The target is a bacterial enzyme of the adenylate kinase family.

Target sequence: MRKIIVFGNSGSGKSTLAKELRDEGLAHLDLDILAWLPSDPPKRQPIEQAHEQIQTFISKSNEWVVEGCYADLLELVKPFANEAIFMNLSTQLCQENARNRPWEPHKYESKEAQDDNLPMLLDWIAGYMERDDSLSYSAHSNLFQDFLGKKTEITSNKERHNKPLKSDAEKRAF

Starting minibinder sequence: MRKYTEKQKEYARKNARKFFKRLKEALKNGKIFTEEEKEFYRFVFEEAKKDLKAQGYSPPEIFYQLQPFFIELRKIEKQ

Here is the predicted structure of the unmutated complex.
């Protein structure tokens, strides 16, 4: 049974990998939907409420992928996970990926709004290695190093795209 | 770059959300902004960032709270 956490910088390919795992049959949780209250201005959802929603998700499925950049939330999932995938692309690669993203309607009301935010997102991505918050490299590195199960570190777009999506039996049939 | 007094900085910090809402409404109504007005909204944005930091908000909280304001700033920069 696979119980996977996937984490890394914005633009590292977390969501892409999580969706590929979902297509293999794993239930998928995007931590973005738990991290924030629907308030103006946006505020972090209290950790206790996010914890309850995480436990509900985990109880409904035997195989799952939880993905996000929030190490504080990932720490709540970690005791239940048997595999960790750190999307540890360079900040330059993450920025390049962010420039090439298709429109994300769950985050932006329009493609124009997404494009208008790009300079701020690129600066955010560039700071990953230097910050010390729960979305930073140091937080993700600590989470990864402390993880006791199977670990995979992905450092390039090629490495990410090479993860198998089909069983060996299905591959042999072609 | 225009220099602003400490009183002007304090006023910008206290009223940053009011200025953001004013910017958004003016853009909705088709206003074309002068370069002085654009410089003012850049200043308010930067002071809002400093104020959130001084209040103890983490970098992710600051990033997500200011994202809507930054998007409106980009619209006036493109005029």
């Amino acid at each position: 049974m696979r119980k996977i956490i996937v984490f890394g910088n914005s633009g590292s390919g977390k969501s892409t990998l999580a969706k590929e795992l979902r297509d293999e049959g794993l239930a998928h949780l995007d931590l973005d939907i738990l991290a924030w209250l629907p308030s103006d201005p946006p505020k972090r959802q209290p950790i206790e409420q996010a914890h309850e929603q995480i436990q509900t998700f985990i109880s409904k499925s035997n195989e799952w992928v939880v993905e996000g950049c929030y190490a504080d939330l990932l720490e709540l999932v970690k005791p239940f996970a048997n595999e960790a995938i750190f999307m540890n692309l360079s900040t330059q690669l993450c920025q390049e990926n962010a420039r090439n993203r298709p429109w994300e309607p769950h985050k932006y009301e329009s493609k124009e709004a997404q494009d208008d935010n790009l300079p701020m997102l690129l600066d955010w991505i560039a700071g990953y290695m230097e910050r010390d918050d729960s979305l930073s490299y140091s937080a993700h590195s600590n989470l990864f190093q402390d993880f006791l199960g199977k670990k995979t570190e992905i450092t390039s777009n090629k490495e990410r795209h090479n993860k198998p999506l089909k069983s060996d039996a299905e591959k042999r049939a072609f | 770059m225009r220099k602003y007094t400490e009183k002007q900085k304090e006023y910008a910090r206290k009223n940053a959300r009011k200025f953001f809402k004013r910017l958004k409404e003016a853009l909705k109504n088709g206003k074309i902004f002068t370069e002085e007005e654009k410089e003012f909204y850049r200043f308010v944005f930067e002071e809002a960032k400093k104020d959130l930091k001084a209040q103890g908000y983490s970098p992710p909280e600051i990033f997500y709270q200011l994202q809507p304001f930054f998007i409106e700033l980009r619209k006036i920069e493109k005029q």

All structures here are computed models, and the binding outcomes are predictions rather than measurements.

## Design 1: P59H and I71K

The starting binder is our first reference. On its helix 3, P59 rests against target W124, and I71 against target A113 and N117. With P59H and I71K together, the design is far inferior by the score. No reliable complex is predicted, and the loss cannot be assigned to either mutation from this design alone. Both are dropped.

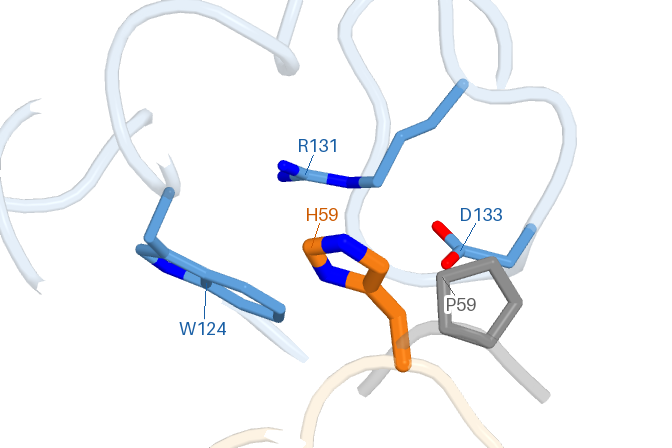
P59H, with the old side chain in gray, the new one in orange, and target W124, R131 and D133 in blue. Each close-up shows one of several predicted models, with close polar atoms joined by dashes; the text goes by what most predictions agree on, which may be fewer bonds.

## Design 2: R74K

R74K keeps the positive charge at a helix 3 position that touches target D116 and P119. By the score it is inferior, so arginine stays. The binder's placement becomes uncertain. Charge alone seems insufficient, and arginine's reach or flat guanidinium group may matter.

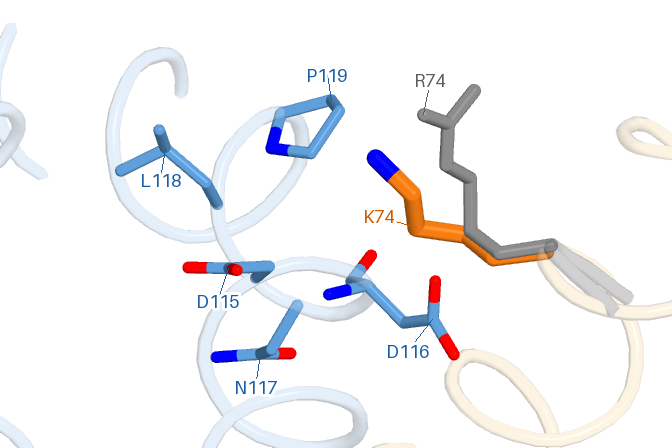
R74K overlaid on the reference pose, near target D116, N117 and P119.

## Design 3: L66R and I71V

L66R puts a charge where helix 3 only grazes target M120, while I71V shortens the side chain meeting target A113 and N117. The pair proves far inferior by the score and is discarded. No dependable pose emerges. Lost packing, a charge beside methionine, or both could be responsible.

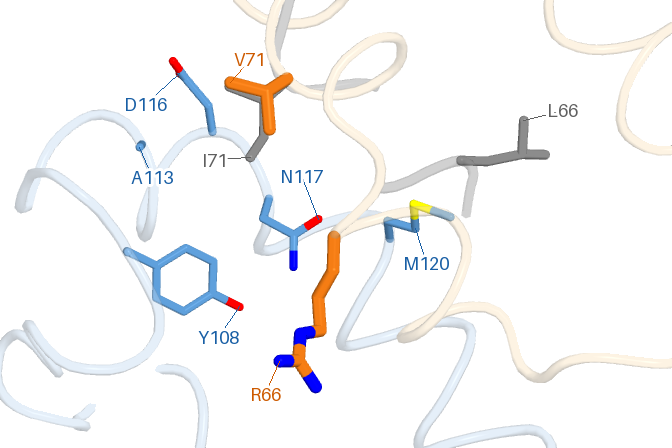
L66R and I71V overlaid on the reference pose, with target A113, N117 and M120.

## Design 4: P59H

P59H now appears alone, replacing the proline against target W124. The result is inferior by the score, and the reference stands. Histidine still touches target W124 and also reaches target R131, so the contacts do not explain the loss. Comparison with design 1 suggests that I71K adds a cost of its own there.

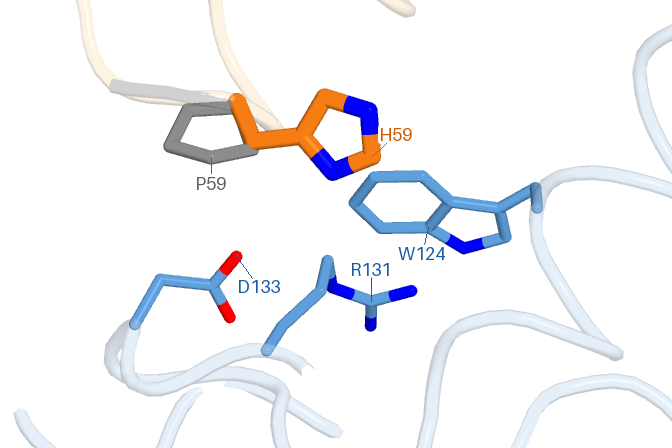
P59H beside target W124, R131 and D133.

## Design 5: R17N and R74V

Binder R17, on helix 1, forms a salt bridge with target D40 and touches target P41. Binder R74 lies against target D116 and P119. Combining R17N and R74V gives a far inferior score, and neither is kept. The model cannot place this binder reliably, perhaps because two positive charges near target aspartates are gone.

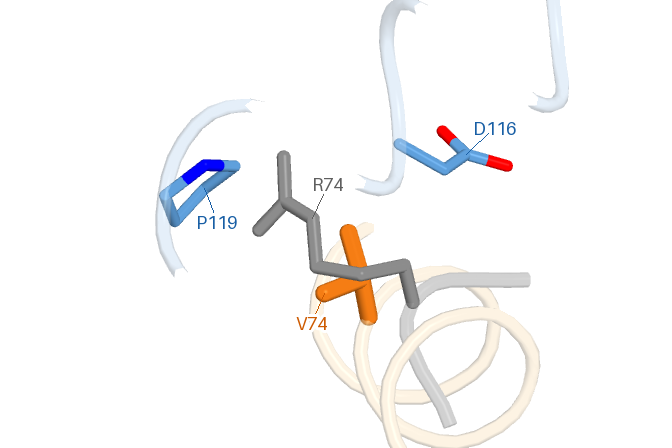
R74V with target D116 and P119.

## Design 6: F63M

F63M substitutes a flexible chain for the helix 3 ring that sits against target M120, L121 and W124. This design is inferior by the score and is set aside. Its pose is unresolved, but this hydrophobic patch plausibly prefers a broad, rigid aromatic ring.

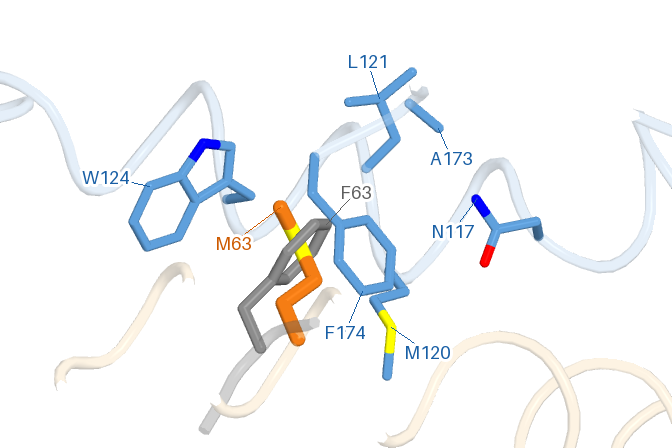
F63M among target N117, M120, L121 and W124.

## Design 7: K78R

Near the end of helix 3, K78R replaces a lysine that forms a salt bridge with target D116. The design is superior by the score and becomes the reference. Binder R78 bridges both E112 and D116 of the target and lies against E112. Elsewhere, binder K75 gains a salt bridge with target E109. The wide guanidinium group probably suits two carboxylates one helical turn apart.

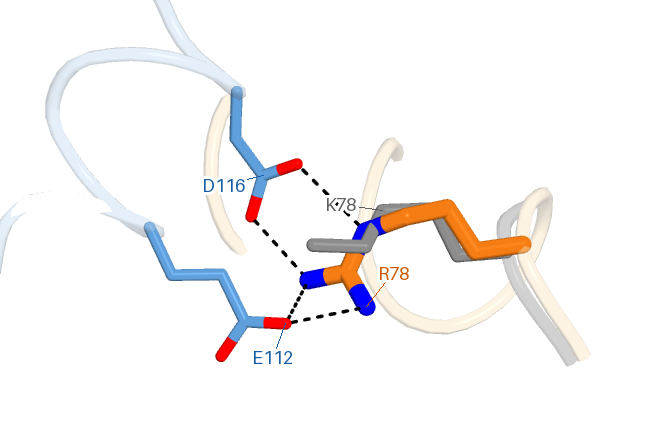
K78R with target E112 and D116.

## Design 8: F63L

F63L offers target M120, L121 and W124 a branched aliphatic side chain in place of the ring they contact. By the score, it is far inferior to the new reference, and phenylalanine remains. There is no trustworthy pose to inspect. As with methionine, hydrophobicity without a ring appears inadequate.

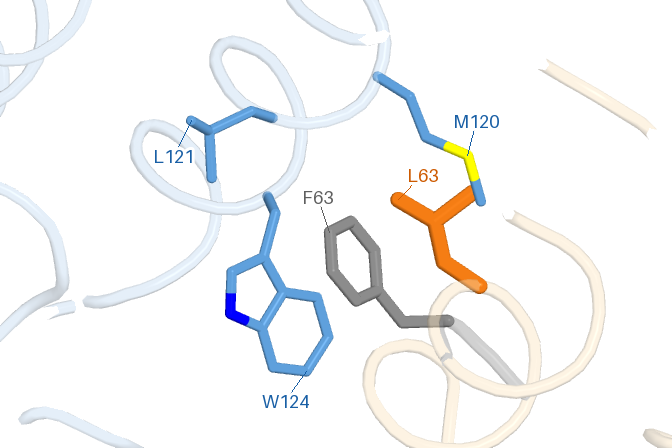
F63L overlaid on the reference pose, with target M120, L121 and W124.

## Design 9: Q67M and R74N

On helix 3, Q67 touches and hydrogen-bonds to target N117, while R74 contacts target D116. Q67M with R74N is inferior by the score, so neither carries forward. Binder M67 still touches target N117 but lacks the hydrogen bond, and binder N74 hydrogen-bonds to the backbone of target D116. Target E109 loses its salt bridge with binder K75, though also its like-charge encounter with binder E72. The polar losses may outweigh the gains.

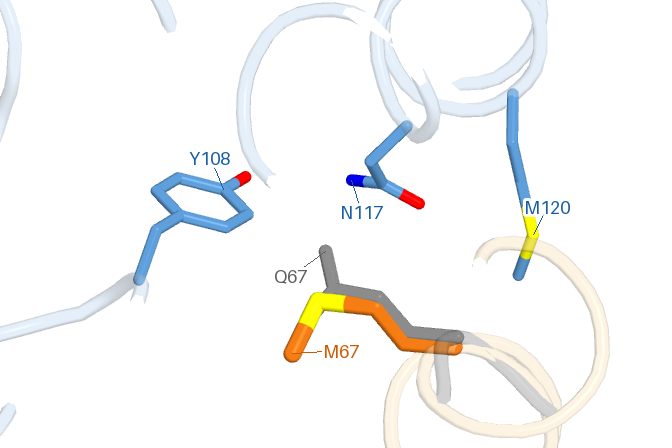
Q67M near target Y108, N117 and M120.

## Design 10: Q67N

Q67N retains the amide that bonds to target N117, on a chain one carbon shorter. The score is far inferior, leaving the reference unchanged. No convincing complex forms in the model, possibly because the amide now falls short of its partner.

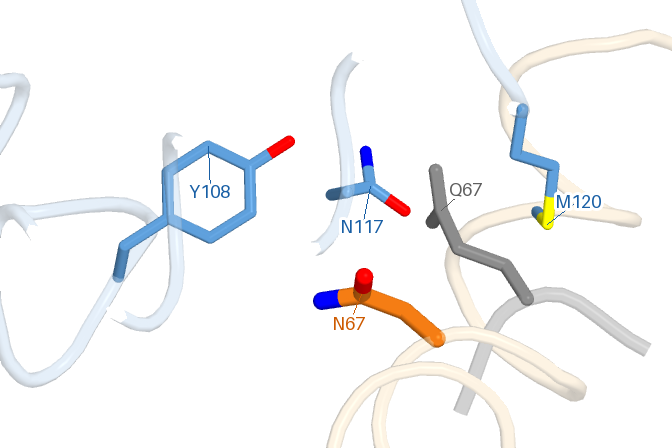
Q67N near target Y108, N117 and M120.

## Design 11: Q67L

Q67L makes the same partner of target N117 nonpolar and branched. It too is far inferior by the score and is dropped. The pose is again uncertain. Since the design carrying methionine suffers less, a long, unbranched chain may matter here as well as hydrogen bonding.

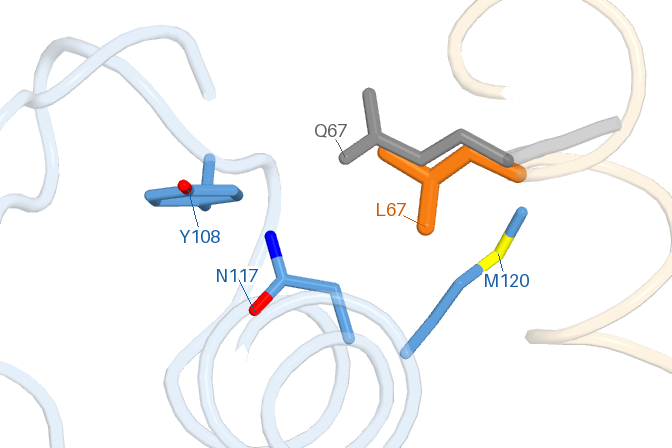
Q67L near target Y108, N117 and M120.

## Design 12: F70L

In the reference, F70 on helix 3 covers target P119 and M120. F70L turns out far inferior by the score, so the ring stays. The binder finds no reliable placement. Aromatic faces often stack well on proline, an interaction leucine probably cannot replace.

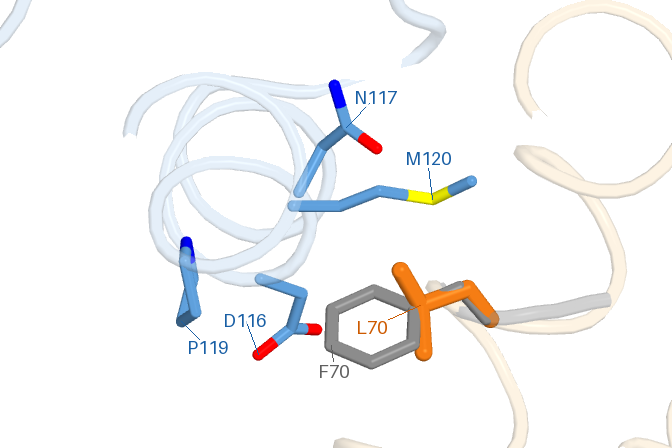
F70L overlaid on the reference pose, with target N117, P119 and M120.

## Design 13: P60E

P60E introduces an acid early in helix 3, where proline touches target W124, D133 and L135. Far superior by the score, this design becomes the reference, with K78R retained.

Binder E60 keeps contact with target W124 and L135, reaches target W36, and forms a salt bridge with target R44. Nearby, binder E61 now touches target K43, and binder Y64 touches target P42. The salt bridge and wider packing on this loop likely outweigh repulsion from target D133, which lies close to the new carboxylate.

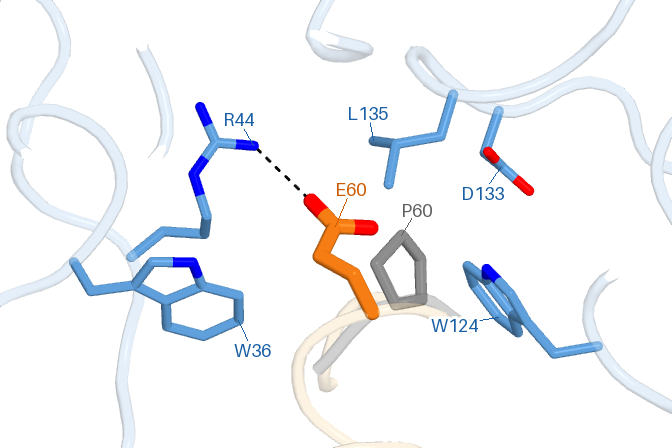
P60E among target W36, R44, W124, D133 and L135.

## Design 14: Q67N and I71F

Q67N shortens the side chain against target N117, and I71F enlarges the one against target Y108, A113 and N117. Together they are far inferior by the score, and both are rejected. The pose is undetermined. Q67N is already costly alone in design 10, so we learn little about phenylalanine here.

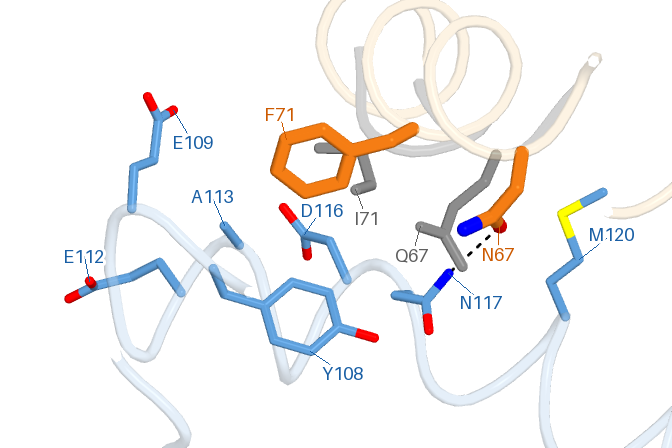
Q67N and I71F with target Y108, A113, D116 and N117.

## Design 15: R17K and E61D

R17K and E61D both preserve charge. Binder R17 pairs with target D40, while E61 on helix 3 touches target W36, K43 and R44 and hydrogen-bonds to the R44 backbone. By the score the design is far inferior, and the reference holds. With no dependable complex, we can only infer that side-chain length or shape matters at one or both sites.

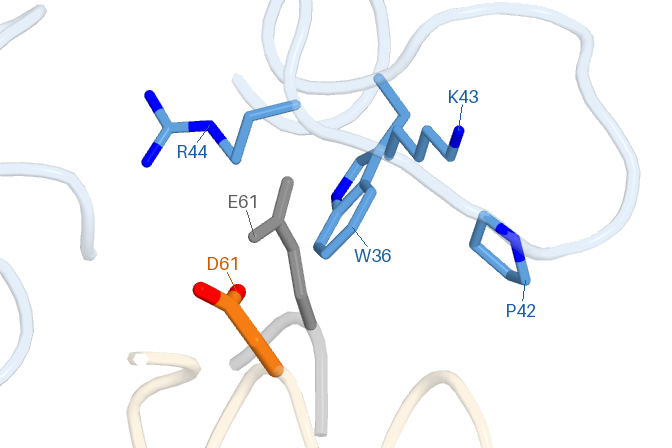
E61D overlaid on the reference pose, with target W36, P42, K43 and R44.

## Design 16: F63Y and L66V

F63Y adds a hydroxyl to the ring against target M120, L121 and W124, and L66V trims a side chain that just brushes target M120. The combination is superior by the score, and both mutations are kept.

Binder Y63 preserves the ring's contacts and adds a hydrogen bond to target N117. Binder V66 remains marginal, while binder Q67 gains contact with target M120. The new hydrogen bond is a plausible contributor, but neither mutation is tested alone.

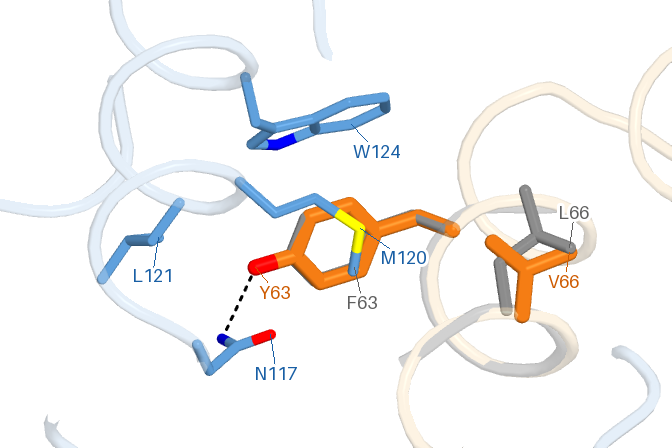
F63Y and L66V with target N117, M120, L121 and W124.

## What the predictions favor

Design 16 is the best overall. It carries P60E, F63Y, L66V and K78R, is far superior to the start by the score, and has a confidently modeled interface.

Final sequence: MRKYTEKQKEYARKNARKFFKRLKEALKNGKIFTEEEKEFYRFVFEEAKKDLKAQGYSPEEIYYQVQPFFIELRKIERQ

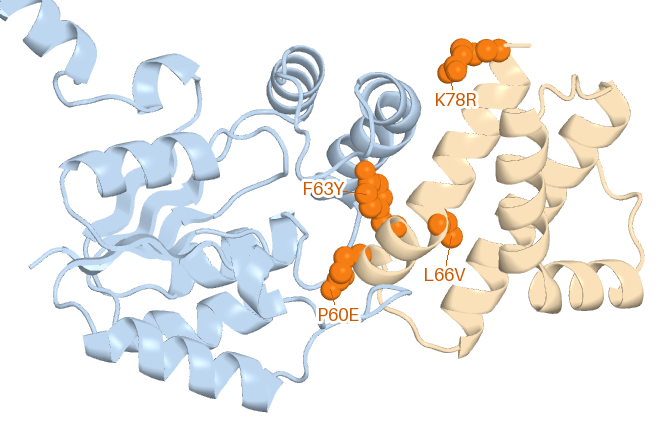
The final complex, with the target in pale blue, the binder in pale orange, and side chains that differ from the start as orange spheres.

Binder helix 3 carries most of the predicted interface. At its start, the predictions favor P59 against target W124, glutamate at 60 to pair with target R44, and retaining E61 beside the same target loop. Binder Y64 and Q65 also meet that loop but are untested.

In the middle of the helix, they favor aromatic rings at 63 and 70 over the target's hydrophobic P119, M120, L121 and W124. Glutamine at 67 reaches target N117. Isoleucine remains the choice at 71, although its alternatives appear only in paired mutations. At the far end, arginines at 74 and 78 suit target D116, with 78 also reaching target E112.

The predictions disfavor histidine at binder position 59, aliphatic replacements for the two rings, and shorter or branched side chains at 67. They also caution against treating like charges as interchangeable, since arginine outperforms lysine at both 74 and 78.